# Fitting a nanobody to U8 snoRNA-decapping enzyme

This site on the U8 snoRNA-decapping enzyme from Orbiculariae mixes greasy helix surfaces with charged side chains and exposed backbone. A binder has to cover the nonpolar parts without leaving polar groups buried and unpaired.

Target sequence: MDFSCILVEKRKFELIEFKNALNLPEYSHAAHCCIYSRTSTQFKKYKSPALVSMQMRFDGRLGFPGGKVGKGEDVLDAVNRELQEEINLNPKYSLKEENYLFTHTDSSRKTCFHFYSKEVSKADFEAIEKDTLQAEDYGIETMGIIRVPLFTIKDGFRGFPAFLTNTFAGNSKSQLLGFLLHFNLITSEEIVTAVKSSKNPLF

Starting nanobody: DVQLVESGGGLVQPGGSLRLSCAASESISSIDLLAWYRQGPGEQRELVAVIISSGKTDYADSVKGRFTISRDNAKNMVYLLMSNLRPEDTAVYYCNRNNFLPWGQGTQVTVSS

A model of the two together, with the target as the first chain:
Amino acid sequence: MDFSCILVEKRKFELIEFKNALNLPEYSHAAHCCIYSRTSTQFKKYKSPALVSMQMRFDGRLGFPGGKVGKGEDVLDAVNRELQEEINLNPKYSLKEENYLFTHTDSSRKTCFHFYSKEVSKADFEAIEKDTLQAEDYGIETMGIIRVPLFTIKDGFRGFPAFLTNTFAGNSKSQLLGFLLHFNLITSEEIVTAVKSSKNPLF
Amino acid sequence: DVQLVESGGGLVQPGGSLRLSCAASESISSIDLLAWYRQGPGEQRELVAVIISSGKTDYADSVKGRFTISRDNAKNMVYLLMSNLRPEDTAVYYCNRNNFLPWGQGTQVTVSS
């Protein structure tokens, strides 16, 4: 089994400790967040173990809410500012340091991508989806919100593997896979299988 | 958060064997993927071996047939049995959950005549 397909790529996106990322000279920084709920849902007989939110961007690519960290701006402040602008996030869900998950680097573009996650209840997840419609950027820079289908139907492709065939902004595909692996919301074997199926779509 | 502490490194001759250990501070039975990485002098950290909860394993091509990863969930241990060691296996070895920080101190393996 080839687990390298779900790891951070050596050539493009690598893991780096947060403190070390901040010390890289002349690097740009971005910060993004995954809002999720550990609520199991069902589509026909197929179970999805969690609700996971992503966005359709103005450019047609999938991504997480977030954006550039301004010069001299704190990373956590930047991601919280972007959440307000992009999903109209109620301040009671503001991220804290314990919501930090990991950082990727892209040495070719001299950029660090800081990633956060926020677990919420099902009710709060649905409220956040609803509030997104009132966000300043909704309908301008954000074309819509989506749920990631975390099931695979009988044909082995439709569901999560088919979702993975979409175009992802920046490192957001790597962020999604790293997030899923970290919290073990679906198994590592399921993730590898889905990635492989997405690269060989027979349907 | 679980802490993972590597041990068992040392100086060994080419063709020799070592067994690395990774002790977890908490239960690893709920952790699906566990892995060994290594970082040689002036190199980037690379994946060496993976084991998942089903018992399936995978290895970097450079170590296939020479290295064996195992896990003992009852003892909260991950092992890397290294045999037929070569000078190019010289590195600091790290145990980790895949794609998760922070890294431990690692354990130095030096293969030298």

All structures and binding changes here come from computation, not laboratory measurement. Residues are numbered sequentially along each chain, not by an antibody scheme. Replacements are always in the binder, and each candidate is compared with the baseline, the best design so far.

## CDR3 and its neighboring loops

Problem: Is F100->W an improvement or a regression in binding?

Solution: A predicted improvement. In CDR3, F100 rests against target H182. The larger tryptophan keeps that contact and reaches target L101 and F102, probably burying more surface. W100 joins the baseline.

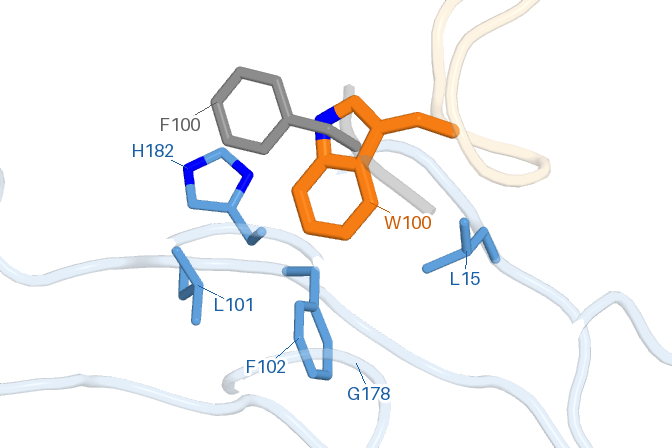
F100->W, with the old side chain gray, the new one orange, and target residues including L101, F102 and H182 blue. Only one of the repeated predictions is pictured each time, with dashes for its possible hydrogen bonds; the text counts only contacts that most of the models share.

Problem: What do R97->Q and L101->F mean for target engagement?

Solution: Weaker engagement is predicted. Binder R97 only grazes target H182, while binder L101 lies along target L15, I16 and E17. A rigid ring may suit that loop less well, but the candidate has no reliable pose to check.

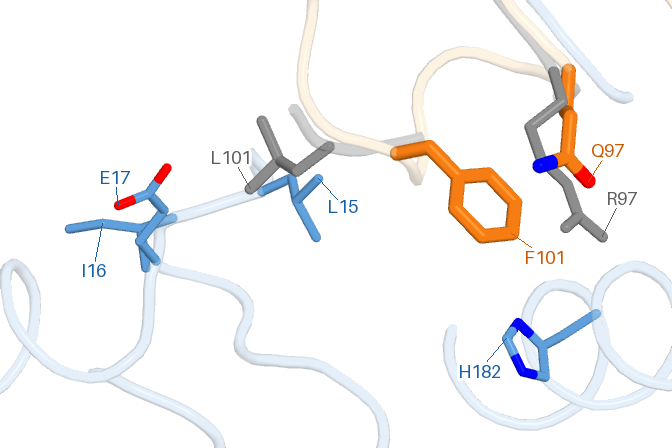
R97->Q and L101->F beside target L15, I16, E17 and H182.

Problem: Could you tell me whether L33->V, V50->L, K56->R and R97->H improve affinity?

Solution: No, predicted affinity drops sharply. Binder L33 and V50 both cover target F3, and K56 forms a salt bridge with target E189. Even conservative replacements alter shape and could upset this fit, though the new arrangement is uncertain.

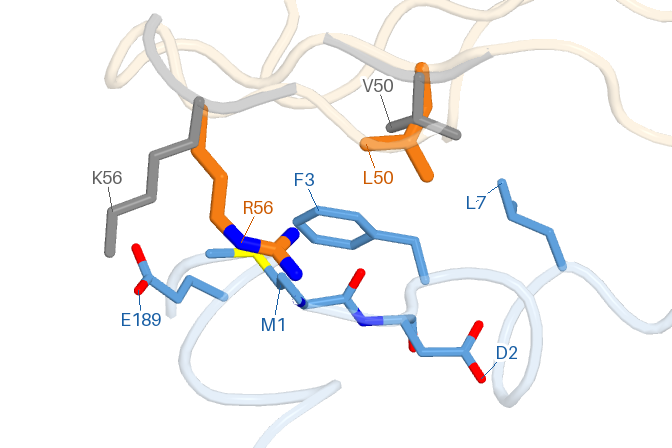
K56->R and V50->L laid onto the earlier pose, near target F3 and E189.

Problem: Should I expect I31->N, I52->T, W100->F and L101->R to leave binding intact?

Solution: No, modelled binding becomes far worse. Binder I31 has no steady partner, but I52 meets target F3, W100 meets target H182, and L101 meets target L15 and I16. The candidate cannot be placed confidently, so lost nonpolar packing is only a plausible cause.

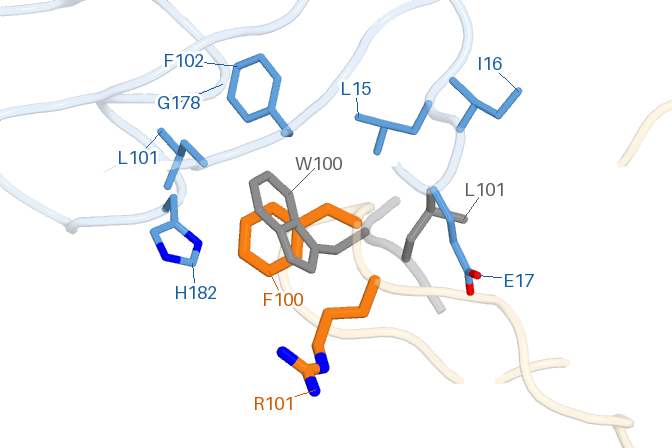
W100->F and L101->R laid onto the earlier pose, near target L15, I16 and H182.

## CDR2 and the target's N-terminal region

Problem: Would I52->Y and D58->Y tighten or loosen the grip?

Solution: They are predicted to loosen it greatly. Both original residues touch target F3, and D58 hydrogen-bonds to the backbone of target D2 and F3. Two tyrosines may crowd this corner, although no dependable pose emerges.

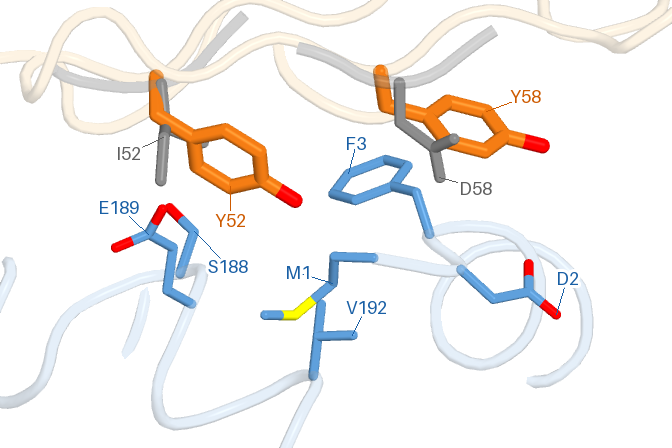
I52->Y and D58->Y near target M1, D2, F3 and E189.

Problem: Is D58->G with L101->F a step forward or back?

Solution: A step back in computed binding, with the pose unresolved. Glycine lacks the side chain that D58 offers to the target backbone, and phenylalanine reshapes the contact with target L15 to E17. Either could be responsible.

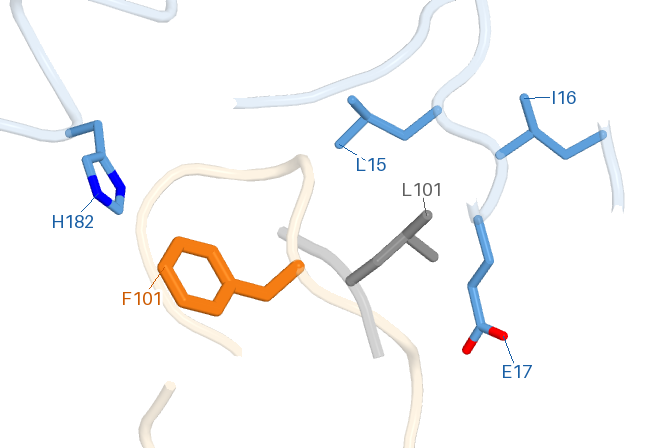
L101->F laid onto the earlier pose, beside target L15, I16 and E17.

## CDR1 and CDR3 along the target's helices

Problem: How do D32->Y, N98->H, L101->A and P102->V affect engagement?

Solution: Much weaker engagement is expected. Binder D32 hydrogen-bonds to target S188, and N98 sits against target L7 and L181. Both grow bulkier, while alanine removes most of binder L101's packing surface. Without a trustworthy pose, these effects remain conjecture.

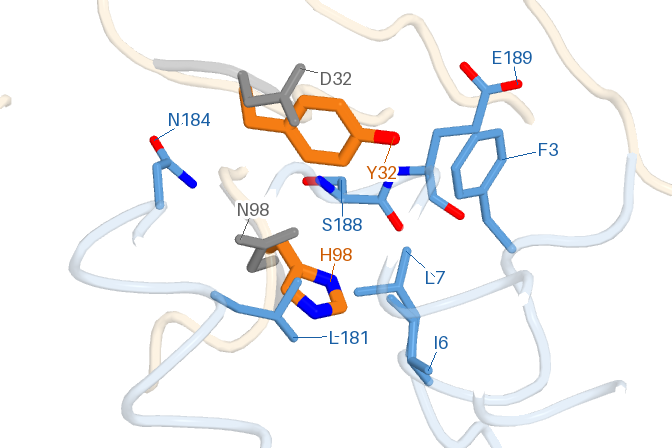
D32->Y and N98->H laid onto the earlier pose, near target L7, L181 and S188.

Problem: Does N99->W improve affinity?

Solution: No, predicted affinity holds about steady. Binder N99 brushes target L7 and L15, whereas tryptophan settles against L7. Packing on target E189 passes from binder K56 to I52, and binder L101 loses target E17, so gains and losses may cancel. The baseline keeps N99.

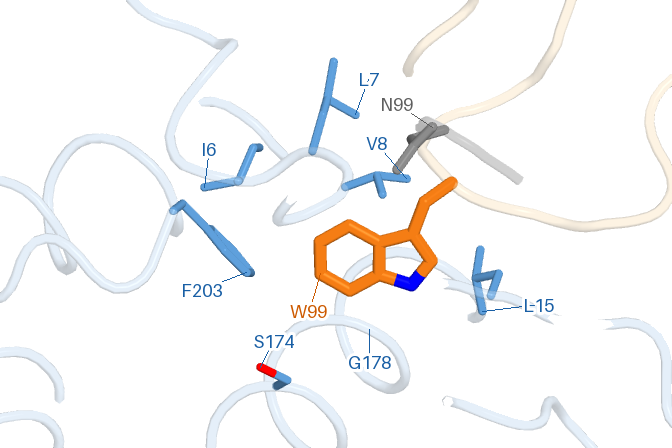
N99->W among target I6, L7, L15 and S174.

Problem: Do D32->V, L33->M, R97->Y and L101->W preserve binding or change it?

Solution: They change predicted binding much for the worse. Valine cannot reproduce D32's side-chain hydrogen bonds to target S188, and the leucines facing target F3, L7 and L15 give way to different shapes. No credible pose shows which matters most.

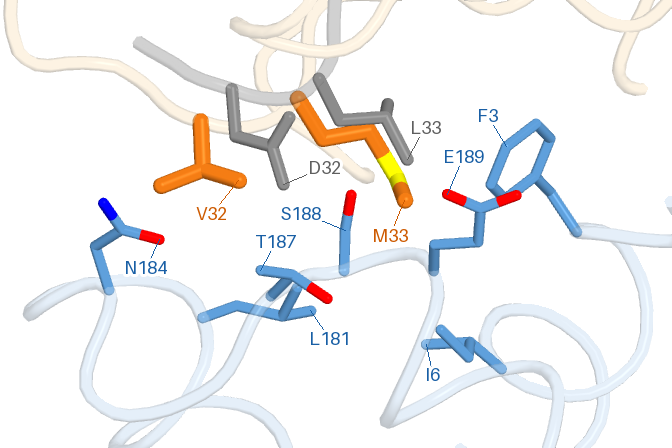
D32->V and L33->M near target F3, L181 and S188.

Problem: Would D32->Y alone tighten or loosen the grip?

Solution: The modelled grip loosens greatly. Aspartate bonds to both the side chain and backbone of target S188. Tyrosine's placement is uncertain, but it probably breaks those bonds or is too large for the space.

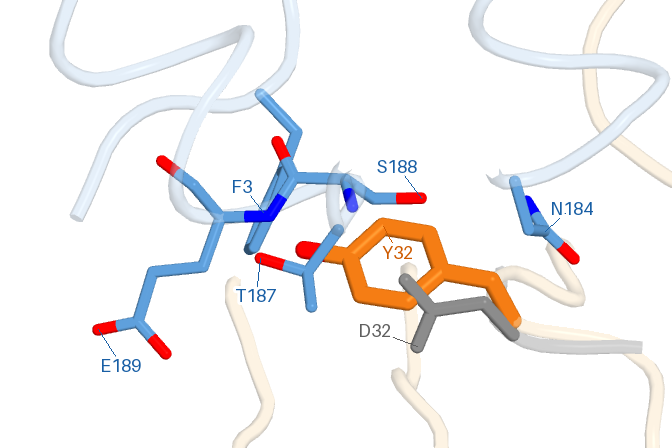
D32->Y laid onto the earlier pose, beside target T187, S188 and E189.

Problem: Is P102->I an improvement or a regression?

Solution: A large predicted regression, with no settled pose. Binder P102 merely skims target E17, so contacts do not explain it. Proline's restricted backbone may help hold CDR3 in shape.

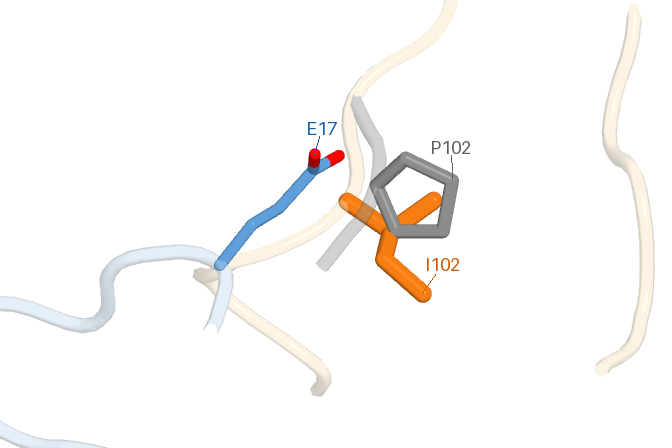
P102->I laid onto the earlier pose, beside target E17.

Problem: What follows for engagement from I31->N and L33->I?

Solution: Stronger engagement is predicted. Where I31 has no steady contact, N31 hydrogen-bonds to target N184 and the backbone of I186 and S188. Binder position 33 trades target F3 and L7 for L181.

The pose shifts: binder D32 loses its bonds to target S188, binder S53 gains one, and I52 reaches target V192. A small amide seems well suited to this exposed backbone, though neither replacement is tested alone. Both enter the baseline.

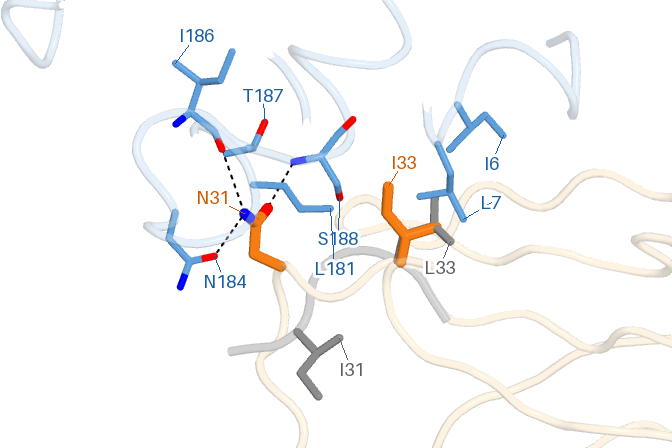
I31->N and L33->I, with the old binder laid onto the new pose, near target L181, N184, I186 and S188.

## The three loops across the site

Problem: Can you say whether S54->G, N98->M, N99->W and W100->F improve affinity?

Solution: Yes, predicted affinity rises greatly. Unlike the lightly touching N99, W99 nestles among target I6, K10, L177, G178 and L181. It also hydrogen-bonds to target S174 and, through its backbone, H182. An indole suits such a site, offering a broad nonpolar face and one donor.

Binder position 98 moves from target L181 to L7, F100 retains target H182, and G54 gives up a hydrogen bond to target E189. Since N99->W alone makes little difference on the earlier baseline, any benefit probably depends on its neighbors or the shifted pose. All four are carried forward.

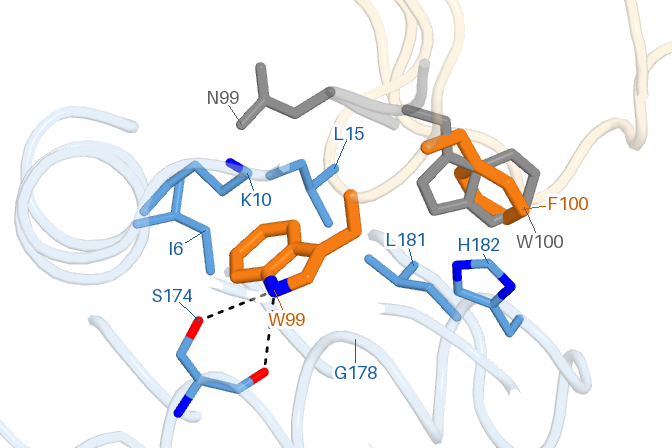
N99->W and W100->F among target I6, K10, S174, L181 and H182.

Problem: Should I expect D32->F, S53->V, K56->S and T57->S to leave binding unchanged?

Solution: No, computed binding falls steeply. Binder D32 and T57 now make only glancing contact, but S53 hydrogen-bonds to target S188 and E189, and K56 pairs with E189's charge. Losing that hydroxyl and positive charge is a likely cause, with no firm pose to confirm it.

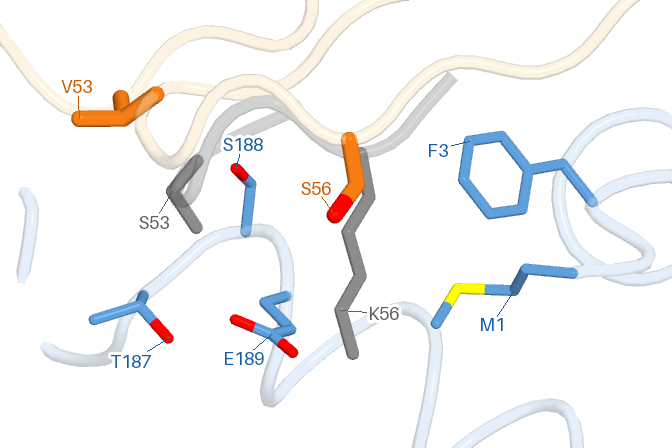
S53->V and K56->S laid onto the earlier pose, near target S188 and E189.

Problem: Would N31->I, I33->L, M98->N and W99->N strengthen or weaken the hold?

Solution: They are predicted to weaken it greatly. Restoring these starting residues shifts the pose, removes N31's hydrogen bonds and leaves position 99 against only target L7. Binder D32 regains its bonds to target S188, and R97 bonds to target H182, apparently without making up the loss.

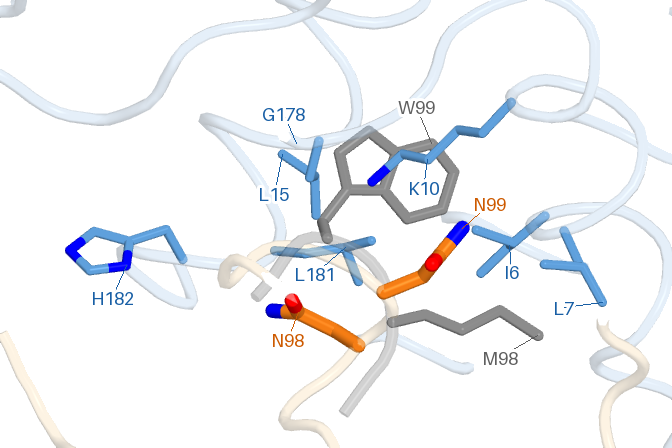
W99->N and M98->N near target I6, L7, K10 and L181.

Problem: Is S53->D with D58->S better or worse than the baseline?

Solution: Far worse in predicted binding. D53 loses serine's hydrogen bonds and scarcely reaches target S188, perhaps because nearby target E189 repels it. S58 keeps the backbone bond to target F3 but loses target M1. The contacts point more toward position 53, though it is not isolated.

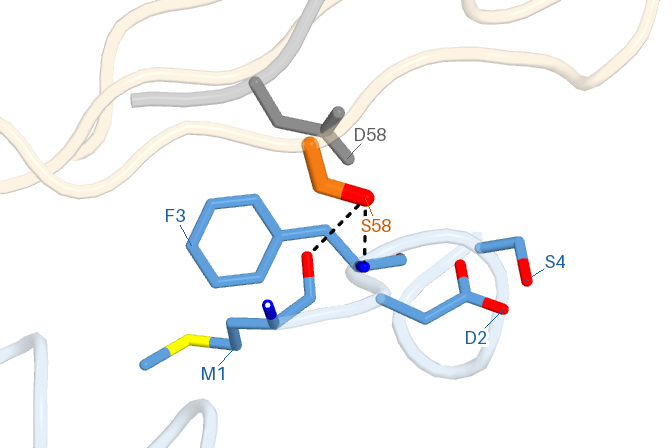
D58->S beside target M1, D2, F3 and S4.

## The whole interface

The best design comes from the candidate combining S54->G, N98->M, N99->W and W100->F, and is predicted to bind far better than the start. It also carries I31->N and L33->I, while position 100 is back to its original phenylalanine.

Final nanobody: DVQLVESGGGLVQPGGSLRLSCAASESISSNDILAWYRQGPGEQRELVAVIISGGKTDYADSVKGRFTISRDNAKNMVYLLMSNLRPEDTAVYYCNRMWFLPWGQGTQVTVSS

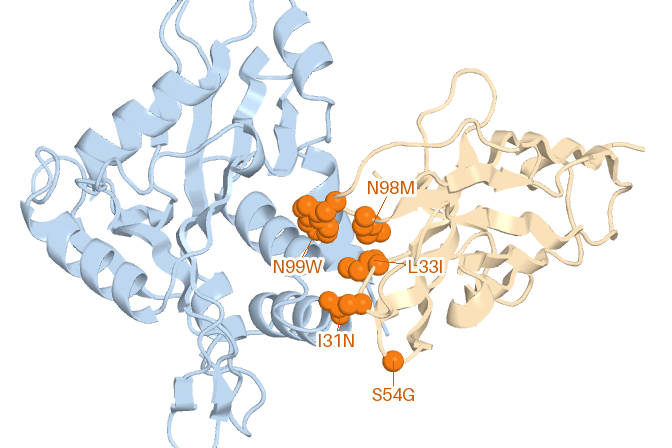
The final complex, with the target pale blue, the binder pale orange, and side chains that differ from the start as orange spheres.

The predictions favor small, neutral hydrogen-bonding residues at binder positions 31 and 53, facing the target stretch from N184 to E189, with K56 supplying an opposite charge to target E189. They favor nonpolar side chains nearby: I33 on target L181, V50 and I52 on target F3, and M98 on target L7. In this setting, W99 fills the space between the target's helices, an aromatic residue at 100 covers target H182, and binder L101 follows target L15 to E17.

The predictions disfavor tyrosine at 32 and isoleucine in place of P102. With less certainty, because the replacements come in groups, they also argue against an acid or valine at 53, tyrosines at 52 and 58, and replacing binder L101.